# Side-chain replacements in a minibinder for a Hymenobacter DUF1871 domain-containing protein

Target sequence: MVTLTEHLFTQVNAVLAEWNPIGVPDGPAQDEYQPYVAIVVETWNRSRDVEAALVWVYTQPLGYDINPAFSRATRRFASQLNQLLQAQEGA

Starting binder, 89 residues: SLKEFLKRKREELIEEYKKRSKDPIIRKVIKIQRKAIAAATVARMRGGVEEAIAKIRELISELPSEASEEDIERARKMMEEIIEELKAQ

Predicted starting complex, target first:
């Protein structure tokens, strides 16, 4: 189980901003996905299925349909989040 | 629907940012509008409609006085539309 500290928030947000599935410009990308950081951490603590959290964010609050390019990118960024969150439990 | 309304507004702000992001005052106005969309998005998915409305009203009061009257009015009107959409849920 991990606690959502300000440091962890910043680290998770940086990954979500890089993921940037709706393609907002770089400045806005730093803010666009902040509301979803807690959802990612909560999903990790509940089930470890961060990829499902990212798919949920894209389809439900953001309102888009998945496609193969989205799925490939999302699998990659979910892997990055898994590594980050696993390291936090080691800390 | 609130989901489609917010998606449309989000896309409009992305395009406005691309056109006007050289102006730091406009960047501030757009950021406030994006925060209002984010508050409404969270309320749609997790509840807390009255809290989101209060947050959006606070955001309206934060619109920079340095912006033109036209830009302030346009941003305020959009954010008030979000409030009305939240109330209609």
């Amino acid at each position: 189980m991990v606690t959502l500290t300000e440091h962890l928030f910043t680290q998770v947000n940086a990954v979500l901003a890089e993921w940037n599935p709706i393609g907002v410009p770089d400045g806005p990308a730093q803010d666009e996905y902040q509301p979803y950081v807690a959802i990612v951490v909560e999903t990790w603590n509940r089930s470890r299925d961060v990829e499902a959290a990212l798919v949920w964010v894209y389809t439900q609050p953001l309102g888009y349909d998945i496609n193969p390019a989205f799925s490939r990118a999302t699998r990659r960024f979910a892997s990055q989040l898994n590594q980050l969150l696993q390291a936090q439990e080691g800390a | 629907s609130l989901k489609e309304f917010l998606k449309r507004k989000r896309e409009e702000l992305i395009e406005e940012y691309k056109k006007r992001s050289k102006d730091p005052i406009i960047r501030k106005v757009i950021k406030i509008q994006r925060k209002a969309i984010a508050a409404a998005t969270v309320a749609r998915m997790r509840g807390g409609v009255e809290e989101a409305i209060a947050k959006i009203r606070e955001l309206i009061s934060e619109l920079p006085s340095e912006a033109s009257e036209e830009d302030i009015e346009r941003a305020r009107k959009m954010m008030e539309e979000i409030i009305e959409e939240l109330k209609a849920q």

The target site includes a loop carrying Ile22, Val24 and Pro25, a helical stretch with Pro28, acidic Asp31 and Glu32, Pro35, Tyr36 and Ile39, and a segment from Trp56 to Tyr64. The binder faces it with helices 1 and 2.

All structures here are computed, so every effect on binding is a prediction rather than a measurement. Each candidate is compared with the parent sequence, the best design so far.

## E11K

Problem: What does reversing the charge at binder position 11, in helix 1, do?

Solution: Predicted affinity falls. Glu11 hydrogen-bonds to target Tyr64, whereas the lysine candidate has no reliable placement. Another positive charge near binder Lys7 and Arg10 may be unwelcome.

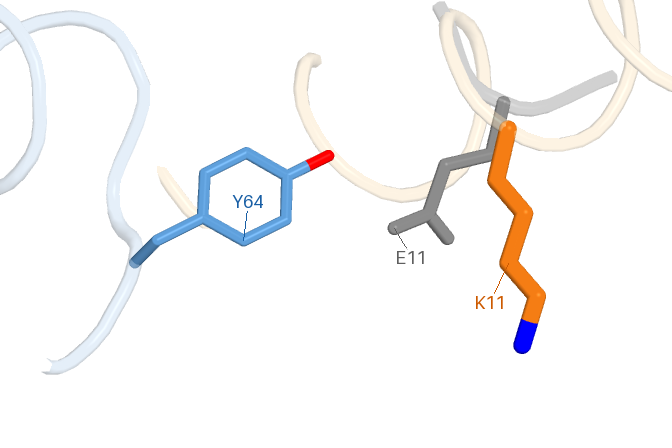
E11K beside target Tyr64, with the old side chain gray, the new one orange and target residues blue. Throughout, dashed lines are the polar contacts of just the one model drawn; only those that persist from model to model count as bonds in the text.

## I14L/R34L

Problem: Can leucines replace Ile14 in helix 1 and Arg34 in helix 2?

Solution: Computed binding goes down, and the docking becomes uncertain. Ile14 rests against target Val24, while Arg34 engages target Pro28, Asp31 and Glu32. Leucine cannot form salt bridges, but either replacement could be responsible.

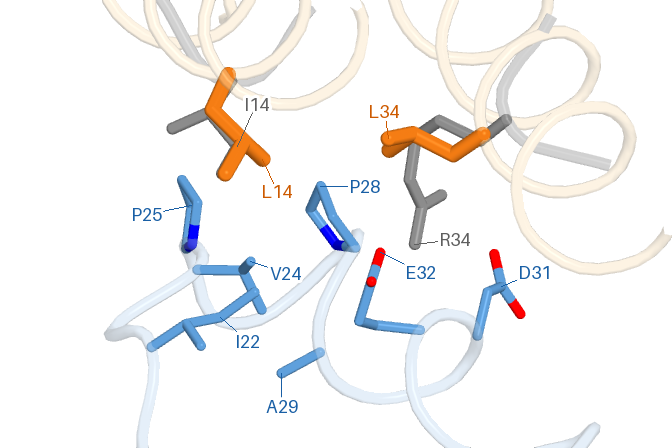
I14L/R34L near target Val24, Pro28, Asp31 and Glu32.

## Y17F/R34L

Problem: What if R34L accompanies removal of the Tyr17 hydroxyl in helix 1?

Solution: The modelled interaction gets weaker, with no dependable binding geometry. Tyr17 lies against target Pro25 and Pro28. Phenylalanine retains a ring, so suspicion falls on losing Arg34, although that change is not isolated.

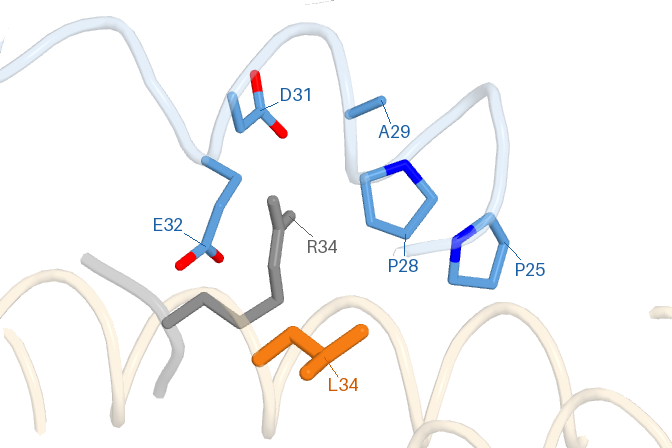
R34L near target Pro28, Asp31 and Glu32.

## R10K

Problem: Can lysine stand in for Arg10 in helix 1?

Solution: Predicted affinity falls sharply, and the binder's placement is unresolved. Arg10 contacts target Leu62 and forms a salt bridge with target Glu32. Lysine keeps the charge, suggesting that arginine's reach or broad, flat tip matters.

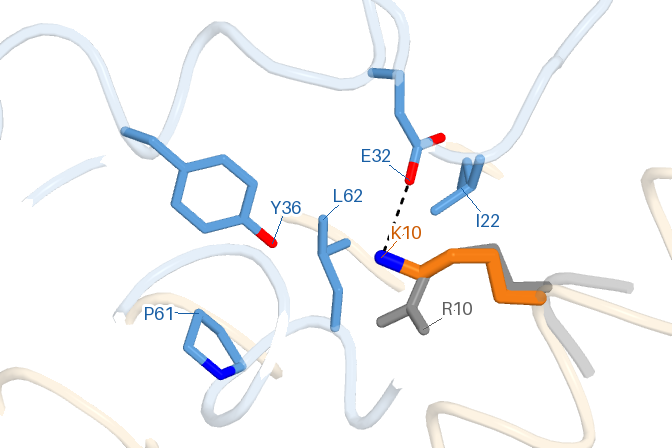
R10K near target Glu32 and Leu62.

## R46V

Problem: How does valine fare at position 46 in helix 2?

Solution: It is predicted to weaken binding, leaving the complex poorly defined. Arg46 pairs with target Glu42, which valine cannot do. Valine's lower helix propensity may also contribute.

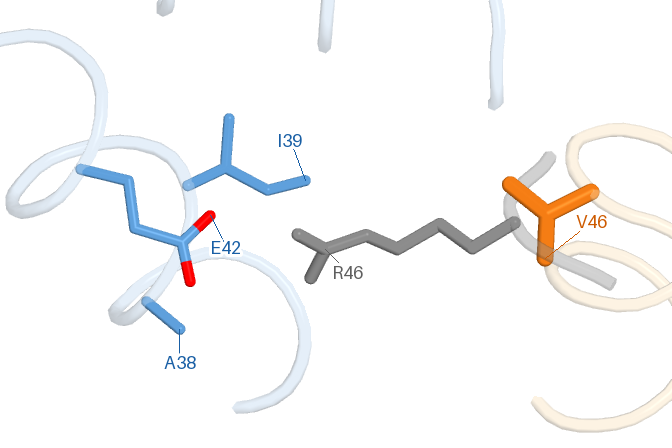
R46V near target Ile39 and Glu42.

## E4G

Problem: What follows from removing the Glu4 side chain early in helix 1?

Solution: Computed binding goes up, and this becomes the parent sequence. Neither residue contacts the target consistently, so the effect is probably indirect. Binder Lys7 gains contact with target Gly63, and binder Met45 trades target Gln60 for Tyr36 and Ile39.

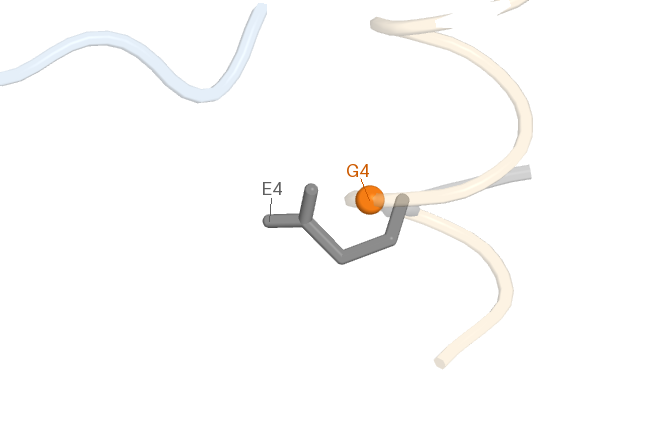
E4G, with no target residue close enough to draw.

## R44M

Problem: Does methionine suit position 44 in helix 2?

Solution: The modelled interaction gets much stronger, and R44M is carried forward. Arg44 hydrogen-bonds to the backbone of target Gln60; Met44 instead settles against target Pro61. A flexible nonpolar chain plausibly suits that ring better than a charge that is costly to bury.

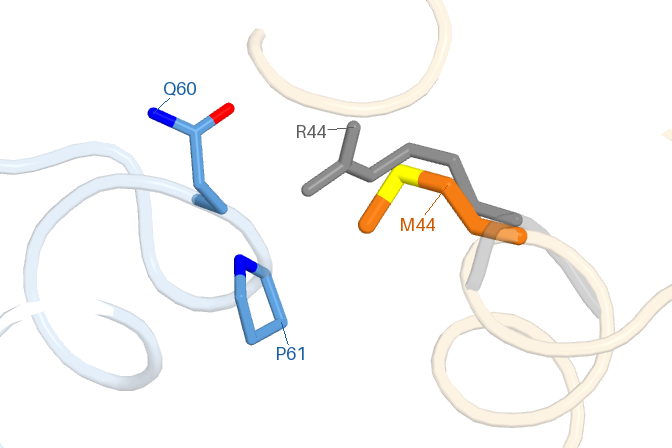
R44M beside target Gln60 and Pro61.

## V42L

Problem: What does a larger nonpolar residue do at position 42 in helix 2?

Solution: Predicted affinity falls. Val42 only grazes target Pro35, and Leu42 makes fuller contact. That added contact does not explain the decline.

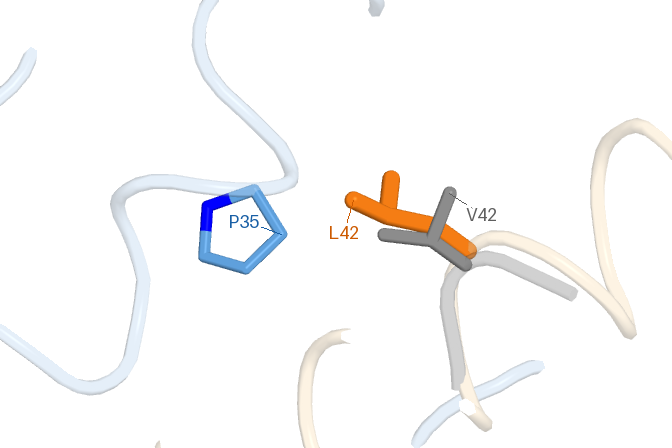
V42L beside target Pro35.

## Y17G

Problem: What happens when binder Tyr17 becomes glycine?

Solution: Computed binding goes down steeply. The contacts with target Pro25 and Pro28 vanish, and binder Arg34 loses its bridge to target Asp31, though binder Ile14 gains target Ile22. Aromatic rings stack well on prolines, so the missing ring probably matters; glycine may also loosen the helix.

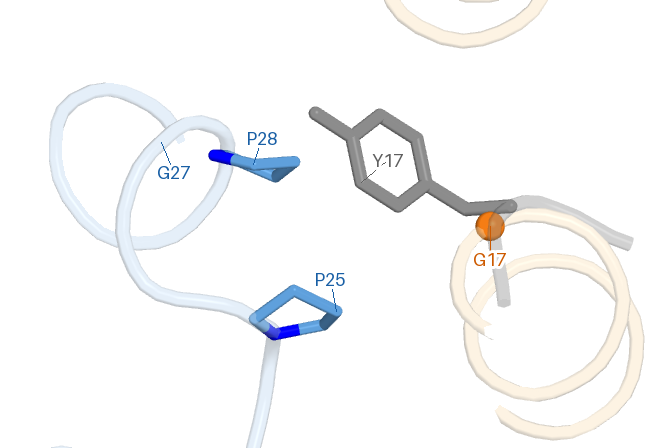
Y17G near target Pro25, Gly27 and Pro28.

## E11D

Problem: Can a shorter acid serve at binder position 11?

Solution: The modelled interaction gets weaker. Asp11 keeps the hydrogen bond to target Tyr64, so contacts offer no explanation. Aspartate's poorer fit to helices is one possibility.

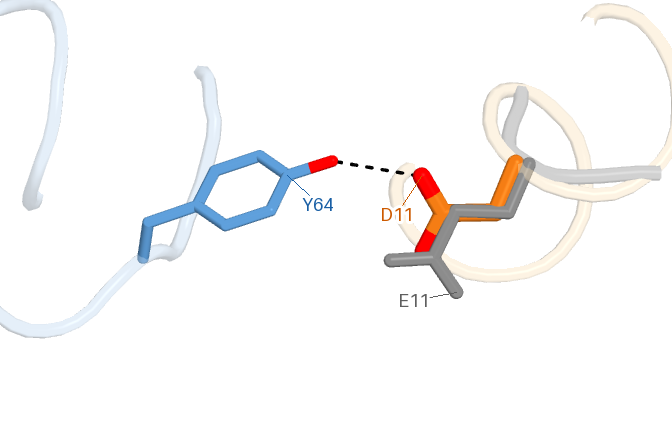
E11D beside target Tyr64.

## K3T/K35E

Problem: What comes of replacing Lys3 in helix 1 and Lys35 in helix 2?

Solution: Predicted affinity rises, and both replacements join the parent sequence. Lys3 leans on target Gln60 and Gly63, while Thr3 merely brushes that stretch. Position 35 makes no lasting target contact either way. The contacts do not account for the gain, and neither replacement can be credited alone.

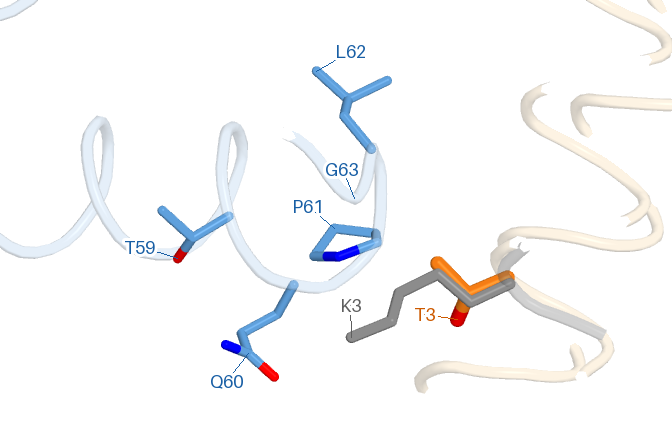
K3T near target Gln60, Pro61, Leu62 and Gly63.

## K7E

Problem: How does glutamate compare with Lys7 in helix 1?

Solution: It is predicted to weaken binding greatly, and no trustworthy arrangement emerges. Lys7 lies along target Gly63 and Tyr64. Glutamate offers a shorter nonpolar stem and brings negative charge toward an acidic target, either of which could hurt.

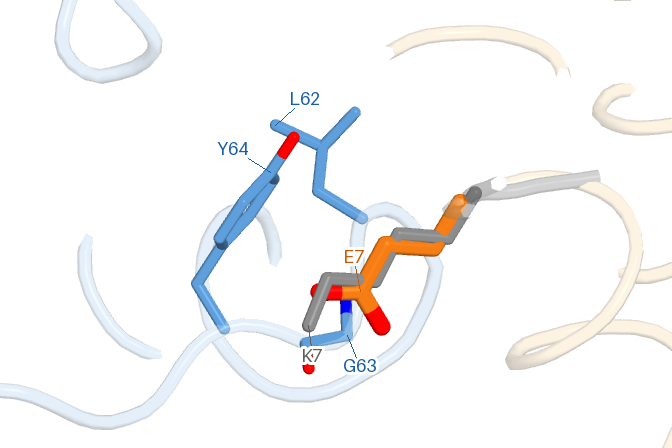
K7E near target Leu62, Gly63 and Tyr64.

## R10W

Problem: Can tryptophan take over from binder Arg10?

Solution: Computed binding stays about level, but the binder docks differently. Arg10 contacts target Ile22, Leu62 and Glu32; Trp10 meets target Tyr36, Trp56 and Pro61. New nonpolar contact may offset the lost salt bridge. The parent sequence keeps arginine.

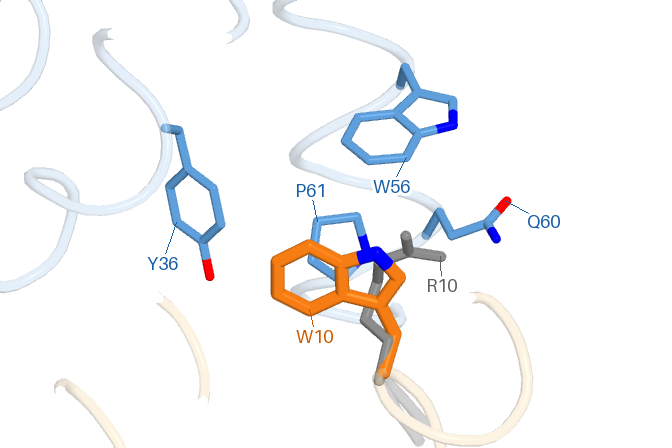
R10W near target Tyr36, Trp56 and Pro61, with the old binder laid onto the new pose.

## R34K

Problem: Is lysine equivalent to binder Arg34?

Solution: Predicted affinity falls. Lys34 preserves the salt bridges to target Asp31 and Glu32 and the hydrogen bond to the target Pro28 backbone. It loses arginine's close fit against Pro28, which suggests that shape counts alongside charge.

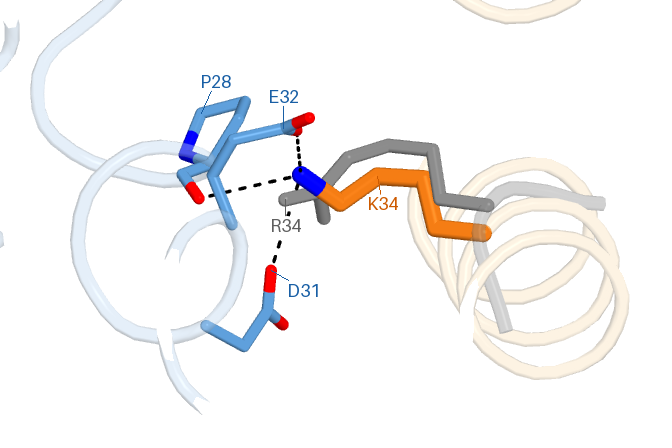
R34K beside target Pro28, Asp31 and Glu32.

## E11L

Problem: What does leucine do in place of binder Glu11?

Solution: The modelled interaction is essentially unchanged, and Glu11 stays. Leu11 gives up the hydrogen bond and only skims target Tyr64, while binder Lys7 gains a hydrogen bond to the target Gly63 backbone. The Tyr64 bond therefore appears dispensable.

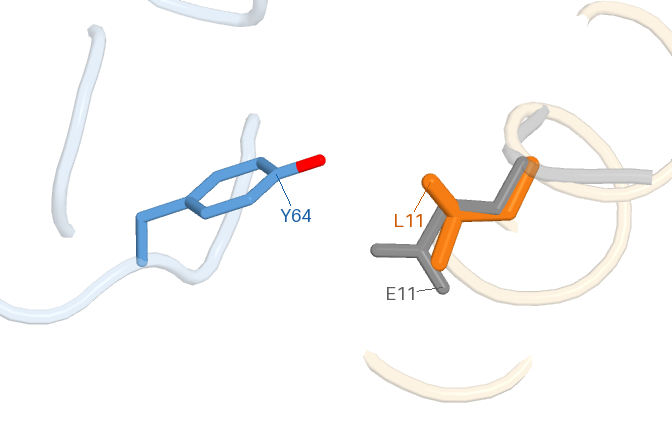
E11L beside target Tyr64.

## A38M

Problem: What results from lengthening Ala38 in helix 2?

Solution: Predicted affinity holds roughly steady, so the replacement is not kept. Ala38 scarcely reaches target Pro35, whereas Met38 contacts both it and target Glu32. Binder Lys18 gains target Pro25 but binder Arg10 loses target Ile22, so the changes may cancel.

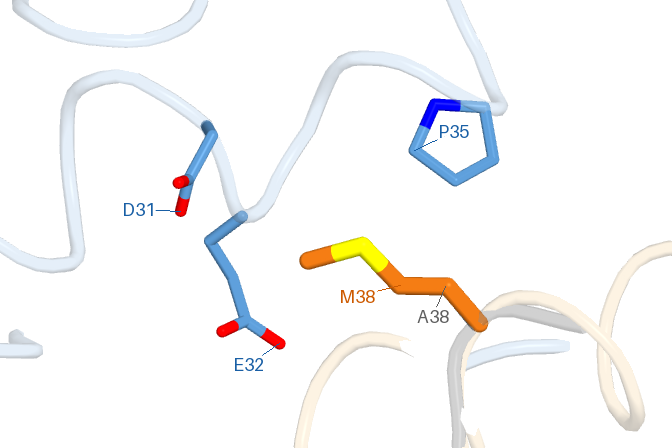
A38M near target Asp31, Glu32 and Pro35.

## T41K

Problem: How does lysine perform at position 41 in helix 2?

Solution: Computed binding goes down markedly. Thr41 nestles against target Tyr36; Lys41 hydrogen-bonds to it and bridges to target Glu32. Binder Arg10 exchanges target Leu62 for a hydrogen bond to Tyr64, and binder Ile14 gains target Pro25 and Pro28. Burying a charge and disturbing Arg10 may outweigh the new contacts.

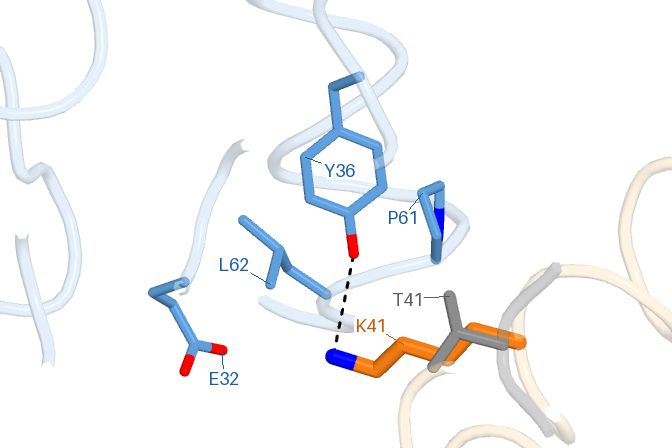
T41K near target Glu32, Tyr36 and Leu62.

## R10I/T41A

Problem: What if binder Arg10 and Thr41 both become smaller and nonpolar?

Solution: The modelled interaction gets far weaker, without a credible docked structure. Isoleucine cannot pair with target Glu32, and alanine offers target Tyr36 less surface than threonine. Their separate effects are unknown.

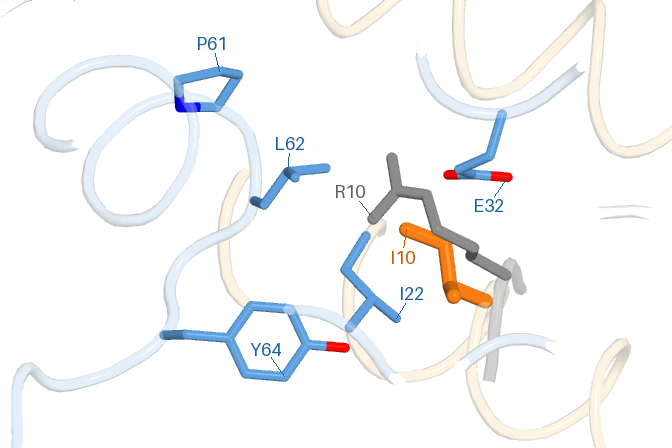
R10I near target Ile22, Glu32 and Leu62.

## E11A/R34F

Problem: How do alanine at binder position 11 and phenylalanine at 34 work together?

Solution: Predicted affinity falls a long way. Ala11 loses target Tyr64. Phe34 covers target Val24, Pro25 and Pro28 but forfeits both salt bridges and the backbone hydrogen bond. Binder Glu35 approaches the like-charged target Asp31, and binder Arg10 and Thr41 lose target Leu62 and Tyr36, respectively. Since E11L is tolerated, R34F is the likelier cause, though it is not tested alone.

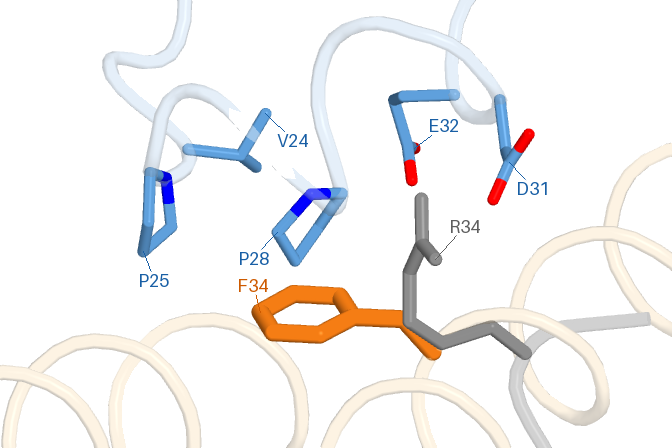
R34F near target Val24, Pro25, Pro28, Asp31 and Glu32.

## What the target wants from a binder

The best design carries K3T/E4G/K35E/R44M, has a confidently modelled interface, and is predicted to bind far more strongly than the start.

Final sequence: SLTGFLKRKREELIEEYKKRSKDPIIRKVIKIQREAIAAATVAMMRGGVEEAIAKIRELISELPSEASEEDIERARKMMEEIIEELKAQ

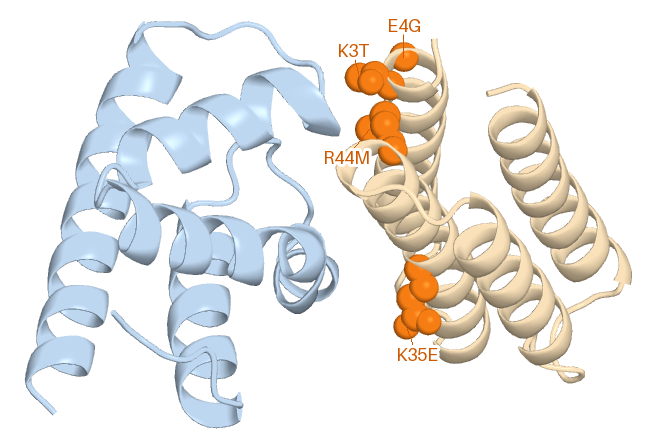
The final complex, with the target pale blue, the binder pale orange and side chains that differ from the start as orange spheres.

At target Asp31 and Glu32, the predictions favor binder Arg10 and Arg34, which combine salt bridges with close packing. Lysine falls short at both, and tryptophan at 10 breaks even only in another pose. Binder Lys31 supplies a further bridge to target Asp31.

Nonpolar surfaces flank these charges. Binder Tyr17 covers target Pro25 and Pro28, and binder Ile14 meets target Val24. Binder Met44 against target Pro61 gives the largest predicted gain, while binder Met45 contacts target Tyr36, Ile39, Trp56 and Pro61. The models also favor compact binder Thr41 beside target Tyr36, and binder Lys7 along target Gly63 and Tyr64. Binder position 11 accepts glutamate or leucine.

The predictions argue against placing glutamate at binder position 7, lysine or aspartate at 11, glycine at 17, lysine at 41 or valine at 46. Extra bulk brings no computed benefit at 38 and a loss at 42, so added contact alone is a poor guide.